A phenylalanine on a helix lay at the centre of this binding site, flanked by small side chains and glutamates, with a highly charged helical stretch nearby. The target was an MmcQ/YjbR family DNA-binding protein from Brevundimonas sp., and the binder was an antibody Fv. All structures and outcomes described here were computed, not measured.

Target sequence: MTRDQMFACALEQPGAEDSTLHGGRCVRVRGHWIVNDSREPDALALALDHATVAFLMETEPAAYFQTPHFHGWPAVLVRYGVADPGRLREQIEKAWARRATKAQRRARGMD

Starting antibody: VH: QVQLVESGGGSVQPGRSLRLSCEASGFNLSKHWIHWVRQPPGKGLEWVSSIYPTGNITAYADSVKGRFTISRDNARNSLYLQMNSLRLEDTAFYYCAKLPVSSKRDPYNEYYWGQGTLVTVSS VL: QSVLTQPPSASGTPGQRVTISCSGSSSISRYFYAYWYQQLPGTAPKLLIYRNDKRPSGVPDRFSGSRSGTSASLAISGLRSEDEADYYCAAFDYSRSPGLVFGTGTKVTVL

Antibody residues carry the label HC (heavy chain) or LC (light chain) and are numbered sequentially along each chain, while unlabelled residues belong to the target. Initially, HC Trp33, LC Phe92, LC Tyr94 and LC Pro98 surrounded the central Phe55. CDR-H3 engaged Glu58, and CDR-L1 lay along Gly86, Arg87 and Glu90. Each variant was compared with the parent sequence, meaning the best design up to that point.

The first variant had phenylalanine in place of HC Tyr52 and tryptophan in place of LC Tyr33, and it outperformed the starting antibody in silico. HC Tyr52 had rested on Ala54 alone, whereas phenylalanine also reached Phe55 and Glu58, perhaps because a ring without a hydroxyl settled more easily against the helix. LC Trp33 only grazed Glu60 and Arg87, where tyrosine had packed. Although their contributions could not be separated, both mutations entered the parent sequence.

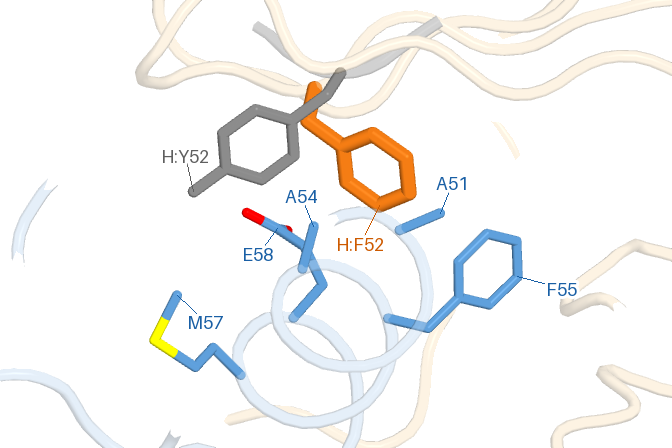
Phenylalanine (orange) in place of HC Tyr52 (gray), with target residues including Ala54, Phe55 and Glu58 in blue. Here and below, any dashes link polar atoms that lie close in one sampled model; only those that persist from model to model count as bonds in the text.

Arginine in place of HC Ser103, with leucine in place of LC Arg30, was predicted to be deleterious. In the parent sequence, the serine lay against Pro61 and LC Arg30 made a backbone hydrogen bond to Glu90. The variant could not be placed reliably on the target, so its contacts offered no explanation.

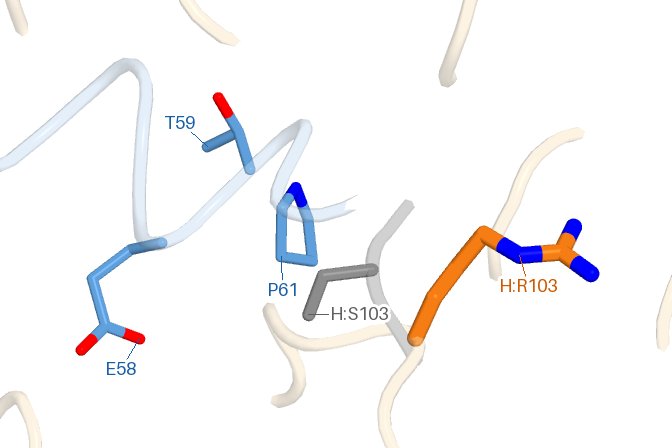
Arginine in place of HC Ser103, shown with Glu58, Thr59 and Pro61.

Phenylalanine in place of both HC Ser103 and LC Tyr31 was predicted to be neutral, and the parent sequence was retained. HC Phe103 gave up Pro61 and found no lasting partner. LC Phe31 lost a backbone hydrogen bond to Arg87 but still covered Gly86, Arg87 and Glu90, suggesting that the tyrosine hydroxyl was dispensable.

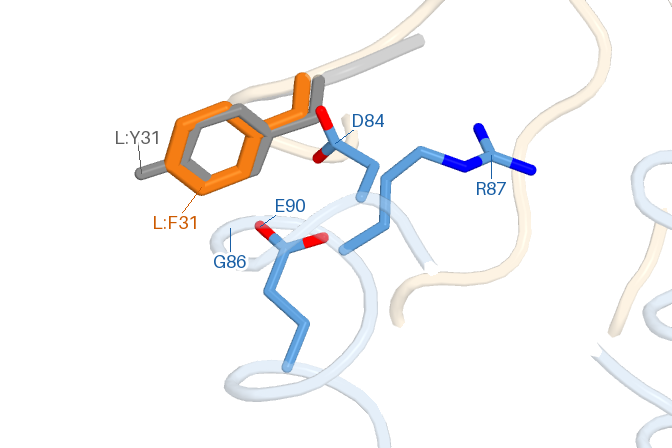
Phenylalanine in place of LC Tyr31, shown with Gly86, Arg87 and Glu90.

A variant with tyrosine back in place of HC Phe52 and phenylalanine in place of LC Leu100 was a far poorer predicted binder. No dependable model of the complex emerged. The leucine had only skimmed Phe55, and a rigid ring may have crowded that spot, although the restored hydroxyl in CDR-H2 could also have contributed.

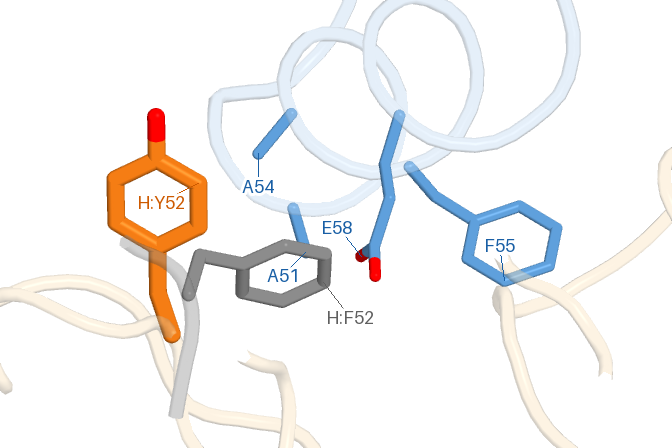
Tyrosine in place of HC Phe52, shown with Ala54, Phe55 and Glu58.

With histidine in place of HC Trp33 and lysine in place of LC Ser29, the antibody underperformed severely in silico. The tryptophan had contacted Phe55, Glu58 and Thr59, and the serine had hydrogen bonded to Glu90. Lysine complements glutamate in charge but may have been too long here. With the new binding geometry unresolved, neither mutation could be singled out.

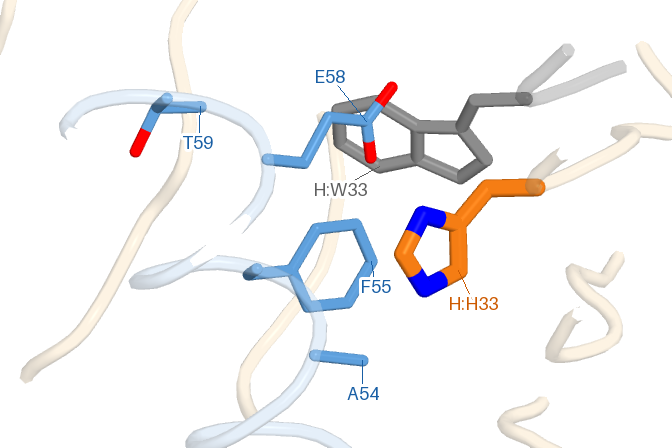
Histidine in place of HC Trp33, shown with Phe55, Glu58 and Thr59.

Threonine in place of HC Phe52 and aspartate in place of LC Tyr94 gave a poorer predicted binder. Threonine merely brushed Ala54. The aspartate gained a salt bridge to Arg87, but it gave up tyrosine's contacts with Phe55 and Thr59 and brought negative charge near Glu90. The new ion pair probably could not offset that repulsion and the loss of aromatic packing around Phe55.

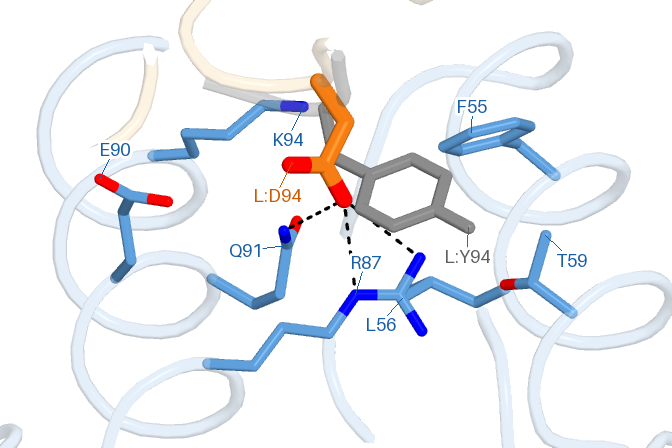
Aspartate in place of LC Tyr94, shown with Phe55, Thr59, Arg87 and Glu90.

Next came arginine in place of HC Phe52 and threonine in place of LC Ser95, a pair predicted to be strongly deleterious. The serine had made only glancing contact with Lys94, whereas the phenylalanine had packed against Ala54, Phe55 and Glu58. A charged group may have suited that largely nonpolar patch poorly, but there was no trustworthy structure to confirm it.

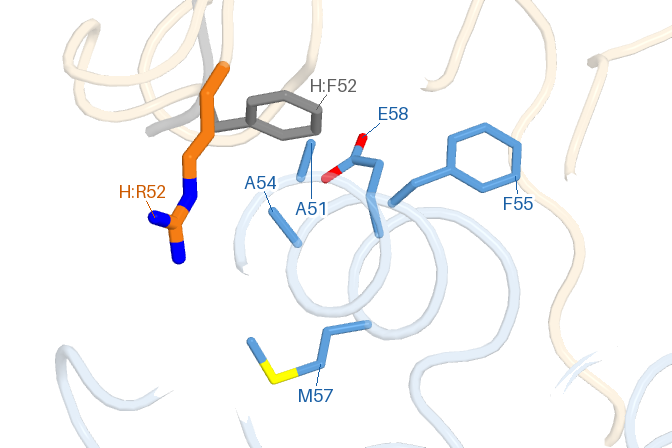
Arginine in place of HC Phe52, shown with Ala54, Phe55 and Glu58.

The variant carrying serine in place of LC Tyr31 and aspartate in place of LC Pro98 underperformed in silico. Serine still touched Arg87 but no longer covered Gly86 or Glu90. Proline had fitted against Ala51, Thr52 and Phe55, and aspartate exchanged that packing for a position near the like-charged Asp49. Both lost surface and repulsion were plausible costs.

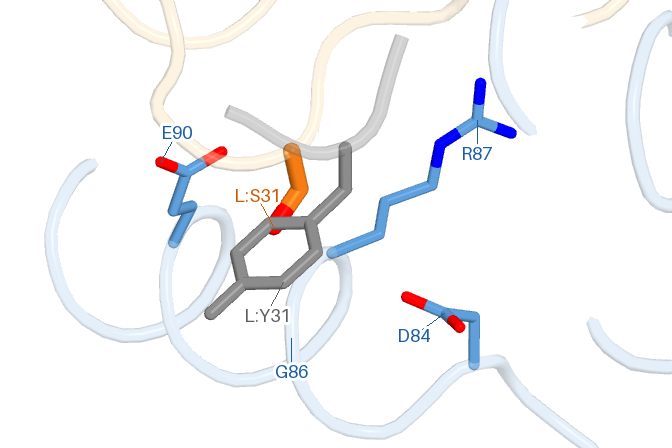
Serine in place of LC Tyr31, shown with Gly86, Arg87 and Glu90.

Tryptophan in place of HC Phe52, together with alanine in place of LC Ser29, made a much poorer predicted binder. The complex could not be modelled with confidence. Alanine lacks the hydroxyl with which serine had bonded to Glu90, and the indole may have been too large for the space phenylalanine had occupied.

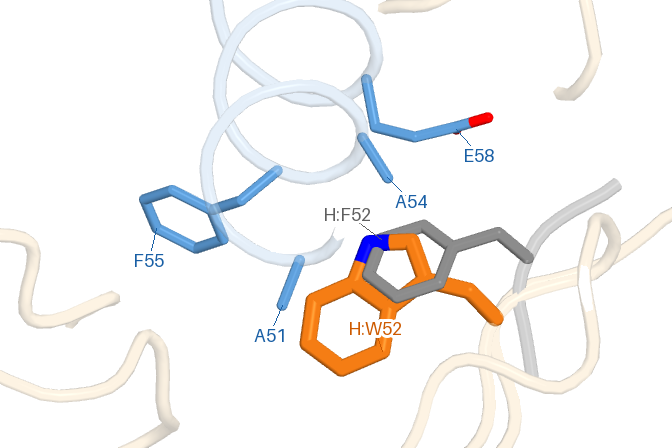
Tryptophan in place of HC Phe52, shown with Ala51, Ala54, Phe55 and Glu58.

Arginine in place of HC Phe52 appeared again, now with histidine in place of LC Gly99, and was predicted to be deleterious in this pairing too. The glycine had sat at the very edge of Phe55, where a side chain might have disturbed CDR-L3. Loss of the CDR-H2 ring was another possible cause, and the variant's placement remained uncertain.

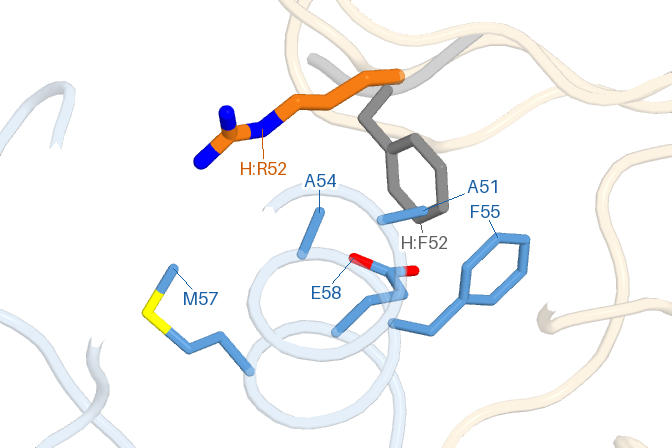
Arginine in place of HC Phe52, shown with Ala54, Phe55, Met57 and Glu58.

Aspartate in place of LC Tyr31 and methionine in place of LC Pro98 produced a variant that underperformed in silico. Aspartate abandoned the ring's packing on Gly86, Arg87 and Glu90 and lay against another carboxylate, Asp84. Methionine kept only Ala51 among proline's partners. Neighbouring backbone hydrogen bonds to Glu90 and Lys94 also disappeared, suggesting that the light chain sat less snugly.

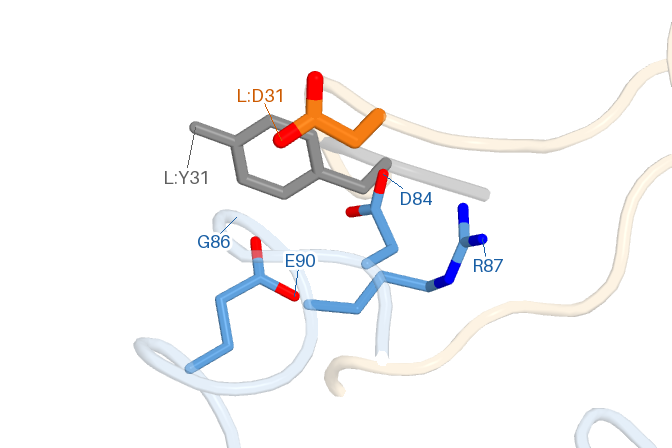
Aspartate in place of LC Tyr31, shown with Asp84, Gly86, Arg87 and Glu90.

Threonine in place of HC Asn28 and glycine in place of HC Trp33 were together predicted to be neutral, and were not carried forward. HC position 28 had no persistent target contact before or after. Glycine lost the indole's packing on Phe55, Glu58 and Thr59 but made a backbone hydrogen bond to Glu58, which may have compensated. A large side chain in the interface was thus not necessarily an essential one.

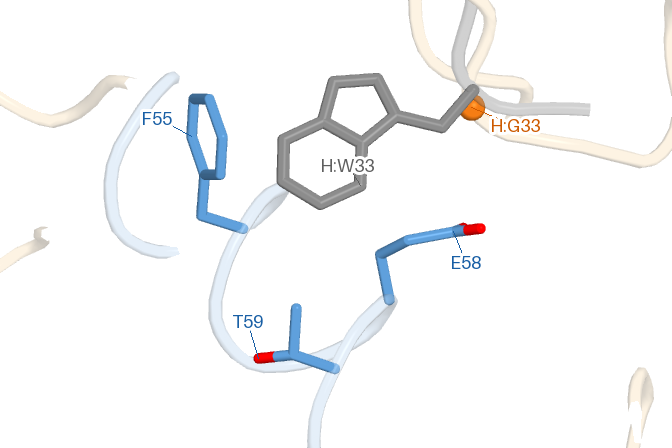
Glycine in place of HC Trp33, shown with Phe55, Glu58 and Thr59.

Histidine in place of LC Tyr31, with arginine in place of LC Ser95, gave a better predicted binder. Histidine preserved ring packing on Gly86 and Arg87 and the backbone hydrogen bond to Arg87, while arginine only skirted Lys94 and Gly109. Elsewhere, HC Ser103 gained hydrogen bonds to the Thr59 backbone as LC Tyr94 lost its hold on that residue. The contacts did not clearly explain the gain, although positive charge near Glu90 and Glu93 may have helped. This variant became the parent sequence.

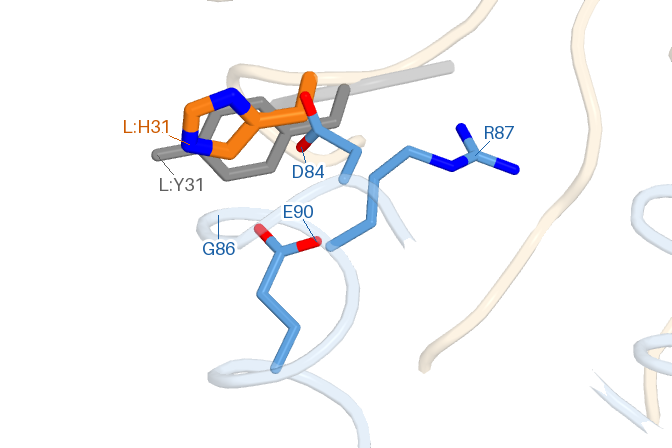
Histidine in place of LC Tyr31, shown with Gly86, Arg87 and Glu90.

With phenylalanine in place of HC Trp33 and asparagine in place of LC Pro98, the antibody underperformed its new parent in silico. Phenylalanine maintained the contacts with Phe55 and Glu58. Asparagine traded proline's packing on Ala51 and Phe55 for hydrogen bonds to Thr52 and Lys94, and HC Ser103 lost its bonds to Thr59. Polar groups must shed water to pair, so the new bonds may not have repaid the lost packing.

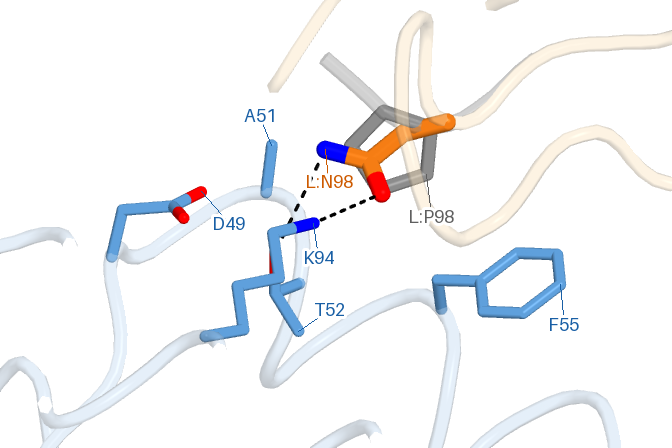
Asparagine in place of LC Pro98, shown with Ala51, Thr52, Phe55 and Lys94.

The combination of serine in place of HC Phe52 and leucine in place of HC Ser102 was predicted to be highly deleterious. No convincing bound arrangement was found. Serine was presumably too small to cover Ala54 and Phe55, and leucine added bulk where CDR-H3 had only lightly touched Glu58, Thr59 and Pro61.

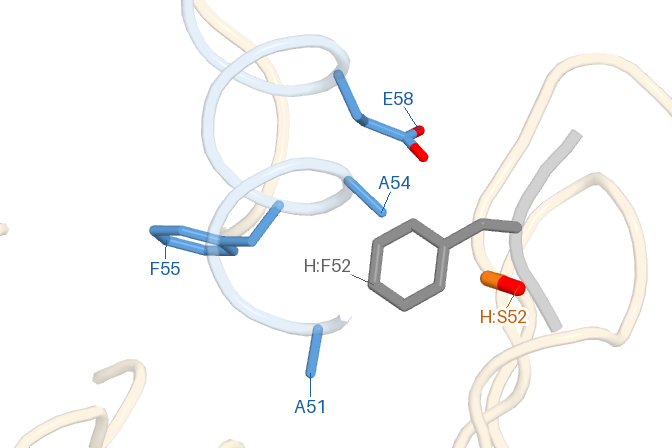
Serine in place of HC Phe52, shown with Ala51, Ala54 and Phe55.

A variant with arginine in place of HC Thr54 and tryptophan in place of LC Arg96 outperformed the parent sequence in silico. Threonine had scarcely reached Met57, whereas the longer arginine lay against it and hydrogen bonded to Gln66. LC Trp96 gave up a backbone hydrogen bond to Lys94 but spread across Glu93, Ala97, Arg108 and Met110. An indole can pack on nonpolar residues and on the carbon stems of charged ones, so either mutation could have helped by extending the interface. Both were kept.

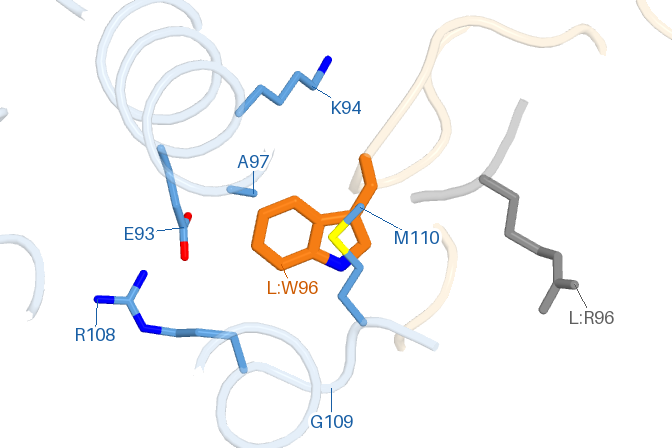
Tryptophan in place of LC Arg96, with the old binder laid onto the new pose, shown with Glu93, Ala97, Arg108 and Met110.

Glycine in place of HC Trp33, this time with lysine in place of HC Pro53, yielded a poorer predicted binder. Glycine again swapped packing on Phe55 for a backbone hydrogen bond to Glu58. Proline had grazed Glu58, but lysine found no stable partner, and nearby HC Arg54 and HC Ile57 lost Met57 and Ala51, respectively. Since glycine had been tolerated earlier, removing proline may have loosened CDR-H2, although the parent sequence had also changed.

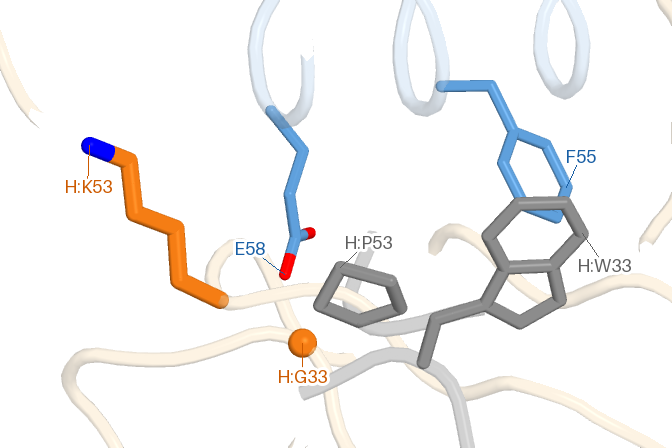
Glycine in place of HC Trp33 and lysine in place of HC Pro53, shown with Phe55 and Glu58.

The best design overall therefore combined HC Phe52 and HC Arg54 with LC His31, LC Trp33, LC Arg95 and LC Trp96. It was a far better predicted binder than the starting antibody, and its interface was modelled with moderate confidence.

Final antibody: VH: QVQLVESGGGSVQPGRSLRLSCEASGFNLSKHWIHWVRQPPGKGLEWVSSIFPRGNITAYADSVKGRFTISRDNARNSLYLQMNSLRLEDTAFYYCAKLPVSSKRDPYNEYYWGQGTLVTVSS VL: QSVLTQPPSASGTPGQRVTISCSGSSSISRHFWAYWYQQLPGTAPKLLIYRNDKRPSGVPDRFSGSRSGTSASLAISGLRSEDEADYYCAAFDYRWSPGLVFGTGTKVTVL

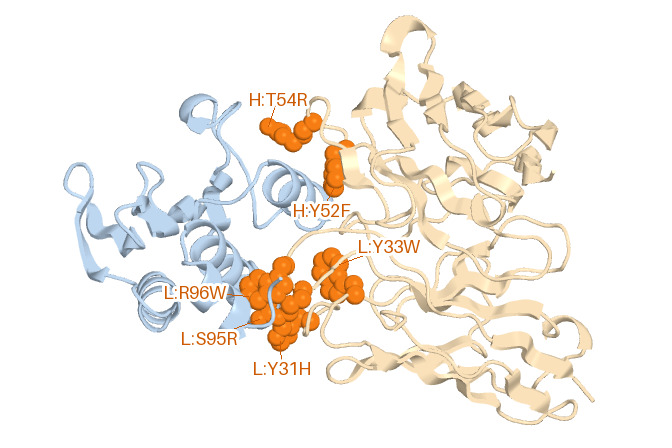
The whole final complex, with the target pale blue, the binder pale orange and side chains that differ from the start as orange spheres.

Taken together, the predictions favored a nonpolar core over Ala51, Ala54 and Phe55, supplied by phenylalanine at HC 52 and proline at LC 98, with LC Phe92 alongside. Every variant that replaced HC Phe52 or LC Pro98 underperformed in silico, though always with a second mutation present. HC Trp33 appeared less essential.

Along the charged helix, they favored a ring at LC 31 over Gly86 and Arg87, and serine at LC 29 bonding to Glu90. In the final model, LC Asp93 paired with Arg87, and LC Arg95 with Glu90 and Glu93. At the margins, the preferred combination was a long polar side chain at HC 54 reaching Met57 and Gln66, and a broad aromatic at LC 96 reaching Ala97 and Met110. The predictions argued against placing carboxylates beside Asp49, Asp84 or Glu90, and against trading the packing around Phe55 for polar side-chain contacts.